# Editing an antibody against a CobW/HypB/UreG domain protein

The target is a CobW/HypB/UreG nucleotide-binding domain-containing protein from Dictyobacter.

Target sequence: MSKVSIVQNILAVNERISNDIHQLLAERQVCTINLMSSAGAGKTTLLEQTIKRLKGRLEIGVIEGDVETSADAERIEAAGAQAVQIITQGTCHLEAHMVQIALNELDLEPLDILFIENVGNLVCPAGWNLGEDLKIVVVSTNRR

Starting antibody Fv, numbered sequentially along each chain: VH: QVQLLESGAVLARPGTSVKISCKASGFTISDDEMHWVKQRPGQGLEWIGGNNLAHGRIMYDPKFQGRVTITADTSTSTVFMELSSLRSEDTAVYYCARYYLFSLAYWGQGTLVTVSS VL: DIQMTQSPSSLSASVGDRVTITCKASQDIYYVVSWYQQKPEKAPKSLIYYAETLADGVPSRFSGSGSGTDYTLTISSLQPEDFATYYCLQGAYDPSTFGGGTKVEIK

Computed backbone of the complex, before any changes:
Amino acid sequence: MSKVSIVQNILAVNERISNDIHQLLAERQVCTINLMSSAGAGKTTLLEQTIKRLKGRLEIGVIEGDVETSADAERIEAAGAQAVQIITQGTCHLEAHMVQIALNELDLEPLDILFIENVGNLVCPAGWNLGEDLKIVVVSTNRR
Amino acid sequence: QVQLLESGAVLARPGTSVKISCKASGFTISDDEMHWVKQRPGQGLEWIGGNNLAHGRIMYDPKFQGRVTITADTSTSTVFMELSSLRSEDTAVYYCARYYLFSLAYWGQGTLVTVSS
Amino acid sequence: DIQMTQSPSSLSASVGDRVTITCKASQDIYYVVSWYQQKPEKAPKSLIYYAETLADGVPSRFSGSGSGTDYTLTISSLQPEDFATYYCLQGAYDPSTFGGGTKVEIK
């Protein structure tokens, strides 16, 4: 058994699950965005402001990815969206099976948009499809 | 409503081939994934393979040793399974099924293939 | 290939009994397990998908649970129409694999 075969099998499982997630969300007309950045780039703040500006016009859900805490989901709920926290417990990325479990905690029927706020790492998450319609990278302009 | 209608029972000789059809209605097969399942008399279910038409990918269980070919004709909403070099252990009911959201949600009525000399 | 070890292979039960059927996968299948009911000379019928979600029209006495490699189908109060054979299927890895089946018979 080669290392290449093992990696391909794990990603093939993720791809199957992500395809089913995408089908589920598309049938419910939920636009889904995977939001990625390096740590500290301001993803959660951007989401908070986006939710506040869209309040009353669109129904928003958020799946928050974090290595250790639920603090981001609390901020998002306070801004006026449904939120579910995934704690990856050391994994530097989200996987589709984690997203599907989180989706079971959301009321999808009223939603127009679902954001998946990925773990703050630009490298690890890039190879893992989560069922999203598009990926958006947040780049900080405040640091050198 | 989703319906899957399979072709009729077949009596075949060893070493020949059989091609089973499965006509779909109530959904667009070009957007879906269709699977085939074998069940020998008095035995359990055995997965044969699947055709993910939405992504253009076909999968087979290696146990069929390249003897199975799964195809589709989207213009007639029909999927096919051909099994060649028939053996007595290929005597079974063959089901087509629609894969939908993590399961084989819809099934054809089954096609009995009997292989005897 | 993923082996799905389903147990028991058969059981006898009375109407009203609680029935539990298990499937153990040879490796993590990430909740991608579905459960099917089959009556004699009929096609299988989907009961549960993604480990715990009831298919449309399935009575609430059916439930699914589990994680990792270990998954369970439970019938909370067996009814006369529930005497059938039950199968699990893993869909995480190709080829997909069925468990060996569990025949539920009237005691």

All structures and outcomes here are computed predictions, untested by experiment.

## 1. What do heavy-chain Y100K and L101N do with light-chain Y30N and D94E?

This step brings a large predicted loss. Originally, heavy-chain Y100 and L101 cover target Q23, L24 and E27, while light-chain Y30 meets target V13 and H97, and light-chain D94 pairs with target R16. The variant has no reliable pose, perhaps because so much nonpolar surface goes at once.

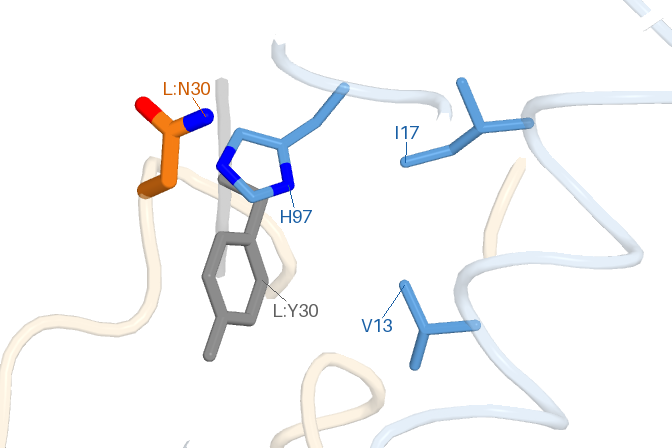
Light-chain Y30N near target V13, I17 and H97, with the old side chain gray, the new orange and the target blue. Each close-up shows one of several predicted models, with close polar atoms joined by dashes; only those that persist from model to model count as bonds in the text.

## 2. How do heavy-chain F102H and light-chain Y30W, Y31I and Y50R fare?

The variant is predicted to bind much more weakly. Heavy-chain F102 lies against target I17, D20 and Q100, light-chain Y31 against target I101, and light-chain Y50 against target Q100. Polar replacements may suit this patch poorly, but the new pose is too uncertain to tell.

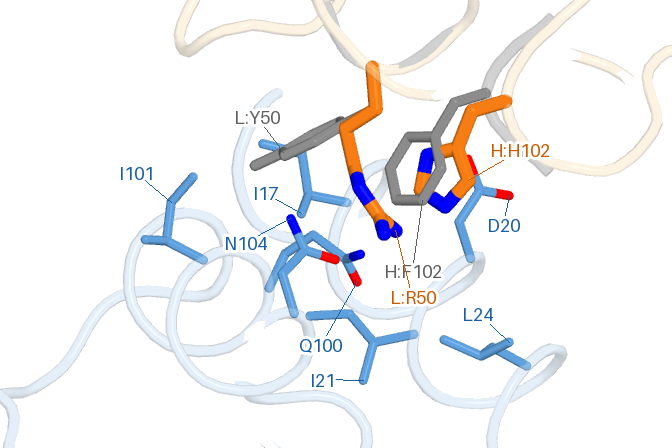
Heavy-chain F102H and light-chain Y50R, overlaid on the earlier pose near target I17, D20 and Q100.

## 3. What about light-chain A92N and D94E?

The pair is predicted to be strongly deleterious. In CDR-L3, A92 grazes target V13 and R16, and D94 forms a salt bridge with R16. Both replacements are larger, so crowding is possible, though no dependable pose shows it.

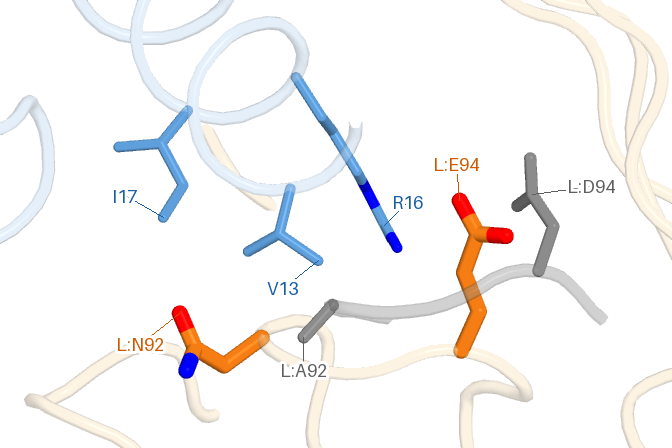
Light-chain A92N and D94E near target V13, R16 and I17.

## 4. What follows from heavy-chain E33Q and light-chain Y31M?

A large predicted loss follows, and the pose becomes uncertain. Glutamine cannot reproduce the salt bridge from heavy-chain E33 to target R16, and methionine replaces the ring on target I101. Either could matter.

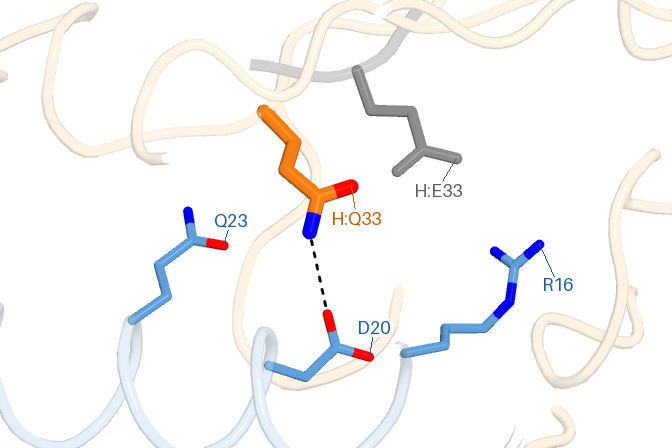
Heavy-chain E33Q near target R16, D20 and Q23.

## 5. How do heavy-chain D32Y and L101N compare?

They give a predicted gain and become the running best. Heavy-chain D32 only brushes target Q23, whereas the longer, uncharged tyrosine hydrogen-bonds to target E27. The heavy-chain D31 backbone also gains a bond to Q23.

These additions may outweigh the costs: heavy-chain N101 gives up most of leucine's contact with target Q23 and L24, and heavy-chain F102 loses its backbone bond to target D20.

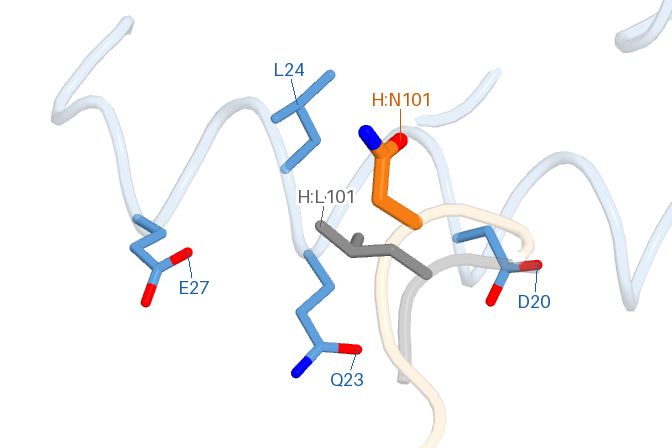
Heavy-chain L101N near target Q23, L24 and E27.

## 6. What do heavy-chain M59E and Y99A do with light-chain T53S and Y93K?

The result is far inferior by the score, with no trustworthy pose. Heavy-chain Y99 loses the ring and hydroxyl that engage target D20, and light-chain Y93 loses its ring on target V13. These seem likelier causes than the other edits, which alter only glancing contacts.

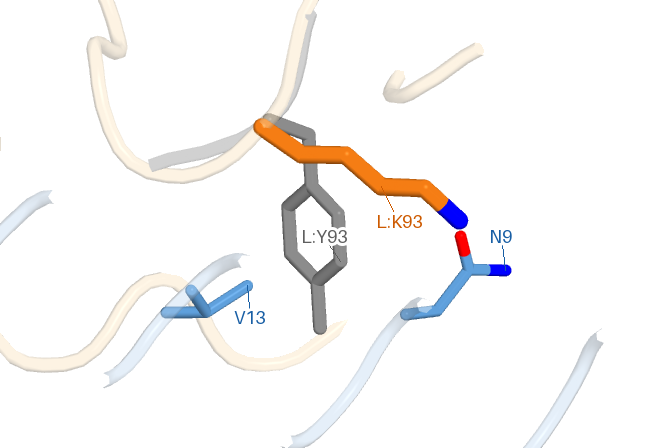
Light-chain Y93K, overlaid on the earlier pose near target N9 and V13.

## 7. Where do heavy-chain H55K and light-chain E52T lead?

This design is predicted to bind more tightly and becomes the running best. Heavy-chain H55, in CDR-H2, has no stable target contact, but the long, flexible lysine rests against target N19. Light-chain position 52 makes no lasting contact either way, so contacts cannot explain any part it plays.

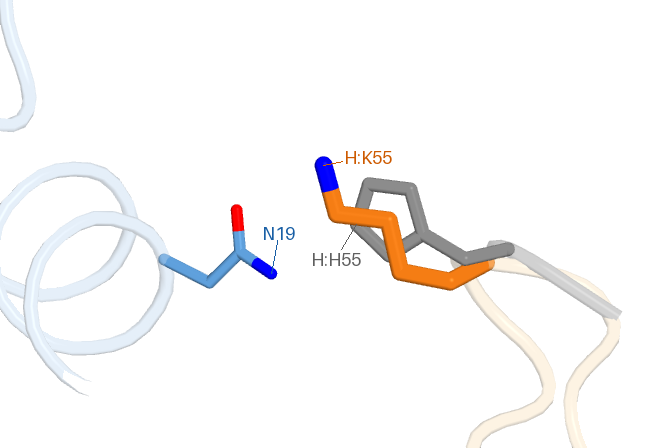
Heavy-chain H55K near target N19.

## 8. What happens with heavy-chain D31Y and Y99F?

Predicted binding is much weaker, and the pose is unresolved. Phenylalanine keeps the ring at heavy-chain 99 but lacks the hydroxyl for target D20. That suggests the hydrogen bond matters, although D31Y could also disturb the backbone contact with target Q23.

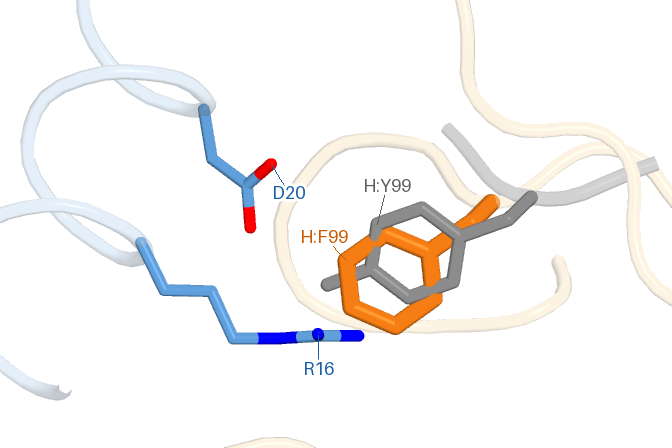
Heavy-chain Y99F near target R16 and D20.

## 9. How do heavy-chain E33D and Y100D perform?

They produce a large predicted loss, without a credible pose. The shorter acid at heavy-chain 33 may struggle to reach target R16. Heavy-chain Y100D removes a ring spanning target Q23, L24 and E27 and would put a negative charge near that glutamate.

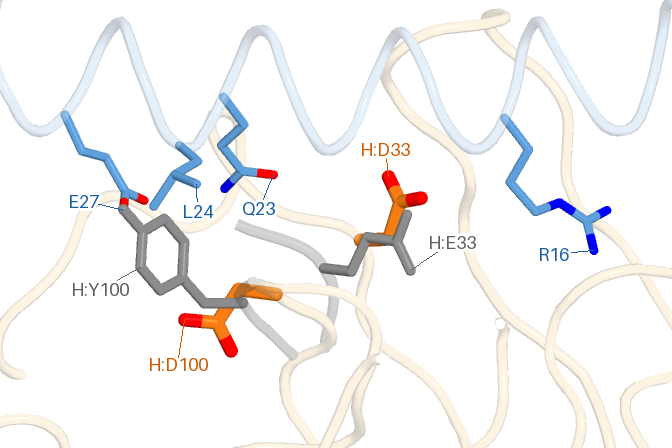
Heavy-chain Y100D and E33D near target R16, Q23, L24 and E27.

## 10. What do light-chain Y31R, Y50F, T53N and S96W change?

Together they are predicted to be beneficial and become the running best. Light-chain R31 keeps tyrosine's contact with target I101. Light-chain F50 gives up a hydrogen bond to the target H97 backbone but lies against H97, Q100 and I101.

Light-chain N53 turns a faint contact with target N104 into a hydrogen bond, and light-chain W96 reaches target R16 where serine did not. Heavy-chain N101 loses packing against target L24. The new light-chain contacts plausibly help, but no edit is isolated.

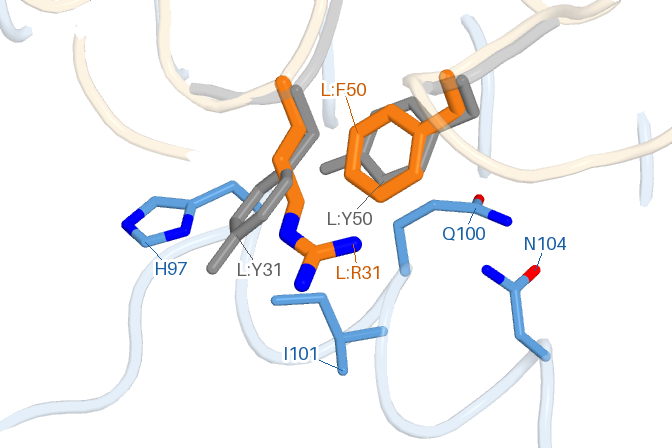
Light-chain Y50F and Y31R near target H97, Q100, I101 and N104.

## 11. What about heavy-chain Y32K and light-chain F50L?

The step is predicted to be highly deleterious. It replaces the tyrosine bonded to target E27 and the flat ring against target H97, Q100 and I101. Lysine could in principle pair with E27, but no reliable pose supports that.

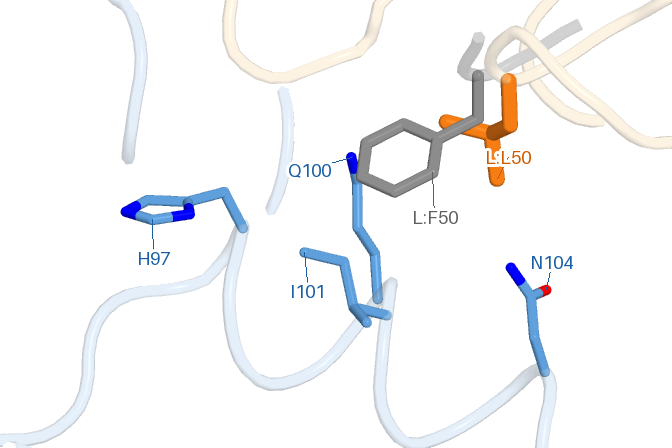
Light-chain F50L near target H97, Q100, I101 and N104.

## 12. How do heavy-chain Y99W and Y100D fare with light-chain G91R and Y93P?

This combination is far inferior by the score. Heavy-chain W99 still hydrogen-bonds to target D20, light-chain R91 adds a salt bridge to it, and the light-chain A92 backbone bonds to target R16. However, heavy-chain D100 sits near the like-charged target E27, light-chain P93 gives up target N9, and light-chain W96 leaves target R16. Repulsion and lost packing seem to outweigh the new bonds.

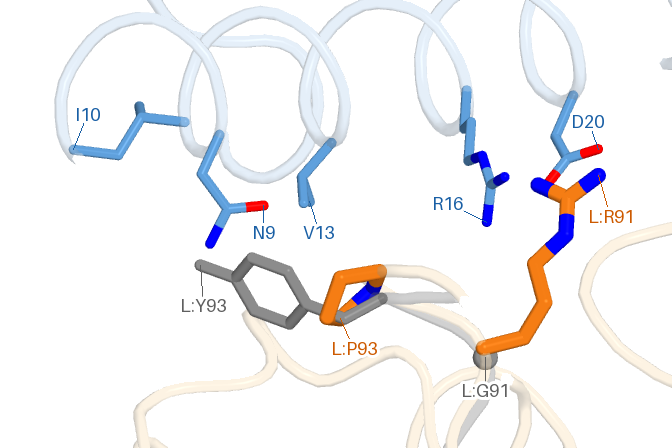
Light-chain Y93P and G91R near target N9, V13, R16 and D20.

## 13. What do heavy-chain R57T and N101S do with light-chain F50Y and G91I?

They bring a large predicted loss, even though heavy-chain T57 removes a positive charge near target R16. Heavy-chain S101 only skims target D20, and light-chain Y50 keeps target Q100 but loses H97 and I101. Light-chain I91 hardly engages target R16, while light-chain W96 loses it. The heavy-chain D31 backbone bond to target Q23 also goes.

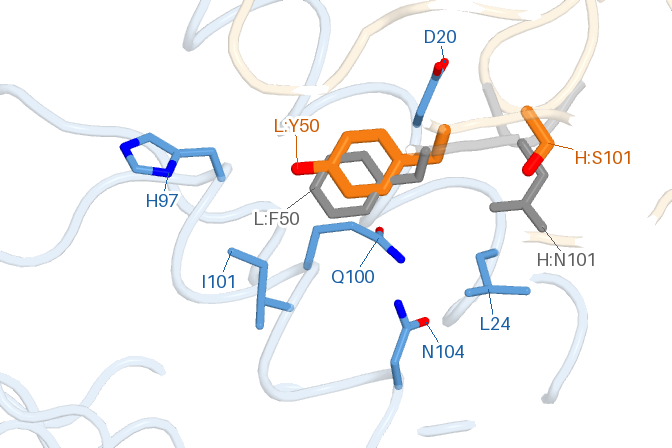
Light-chain F50Y and heavy-chain N101S near target D20, L24, H97, Q100 and I101.

## 14. What comes of heavy-chain Y32E and F102V?

The design is predicted to bind far more weakly, and its placement is uncertain. Glutamate at heavy-chain 32 could repel target E27, and valine at heavy-chain 102 is probably too small to span target I17, D20 and Q100.

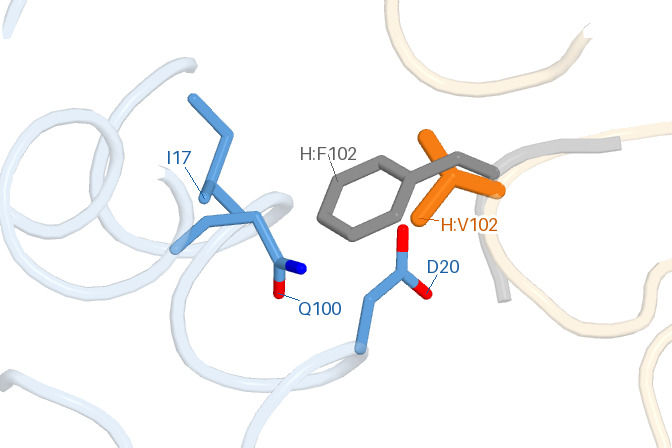
Heavy-chain F102V, overlaid on the earlier pose near target I17, D20 and Q100.

## 15. How do heavy-chain I58T, Y99R and N101L compare when joined by light-chain N53T?

The outcome is a large predicted loss. Heavy-chain R99 forms a salt bridge with target D20 but also presses against the positive target R16. Light-chain T53 loses the bond to target N104, and the heavy-chain D31 backbone loses its bond to target Q23.

Heavy-chain L101 regains target L24 and heavy-chain K55 pairs with target E15, apparently without compensating. Heavy-chain 58 has no stable target contact either way.

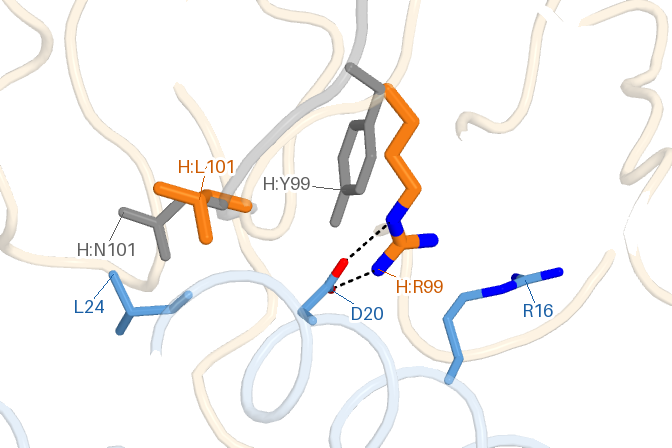
Heavy-chain Y99R and N101L near target R16, D20 and L24.

## 16. What do light-chain F50Y and G91I do alone?

They give a predicted loss, smaller than in step 13, suggesting that the heavy-chain edits there add to the cost. Again light-chain Y50 keeps only target Q100, and heavy-chain F102 regains its backbone bond to target D20. Light-chain W96 loses target R16, as it does whenever light-chain G91 is enlarged, which hints that tryptophan needs the room glycine leaves.

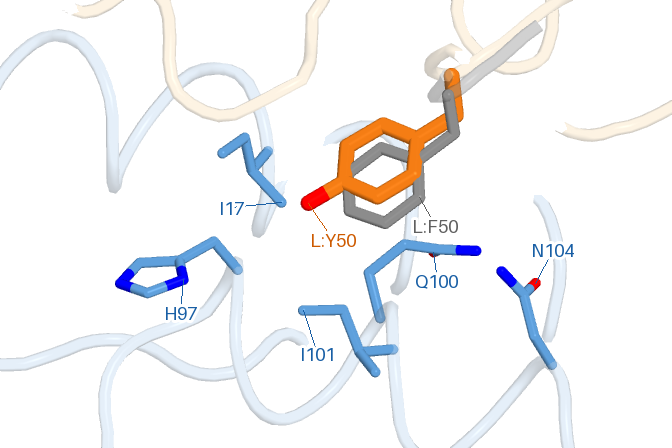
Light-chain F50Y near target H97, Q100 and I101.

## The resulting design

The best design comes from step 10 and is predicted to bind much more tightly than the start, with a confidently modelled interface. It carries heavy-chain D32Y, H55K and L101N, and light-chain Y31R, Y50F, E52T, T53N and S96W.

Final sequence: VH: QVQLLESGAVLARPGTSVKISCKASGFTISDYEMHWVKQRPGQGLEWIGGNNLAKGRIMYDPKFQGRVTITADTSTSTVFMELSSLRSEDTAVYYCARYYNFSLAYWGQGTLVTVSS VL: DIQMTQSPSSLSASVGDRVTITCKASQDIYRVVSWYQQKPEKAPKSLIYFATNLADGVPSRFSGSGSGTDYTLTISSLQPEDFATYYCLQGAYDPWTFGGGTKVEIK

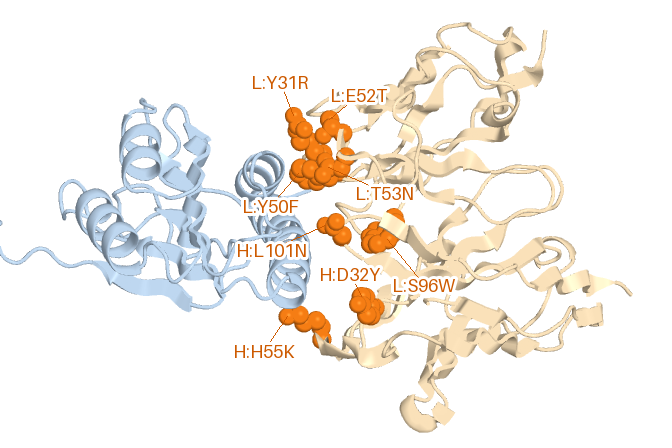
The final complex, with the target pale blue, the binder pale orange and changed side chains as orange spheres.

## What this target wants

The predictions favor aromatic cover across the target's helices: heavy-chain F102 on target I17 and Q100, light-chain Y30 and Y93 on target V13, and light-chain F50 on target H97, Q100 and I101. They also favor hydrogen-bonding tyrosines opposite the target's acids, with heavy-chain Y99 at D20 and heavy-chain Y32 and Y100 at E27.

Target R16 appears best served by the acidic heavy-chain E33 and the broad ring of light-chain W96, with light-chain 91 left as glycine. At the edges, the favored design uses heavy-chain K55 for target N19 and light-chain N53 for target N104.

The predictions argue against shrinking the central rings, placing acids near target E27, or pursuing target D20 with an arginine at the expense of neighboring contacts. Since every step combines edits, each single-position preference remains an inference.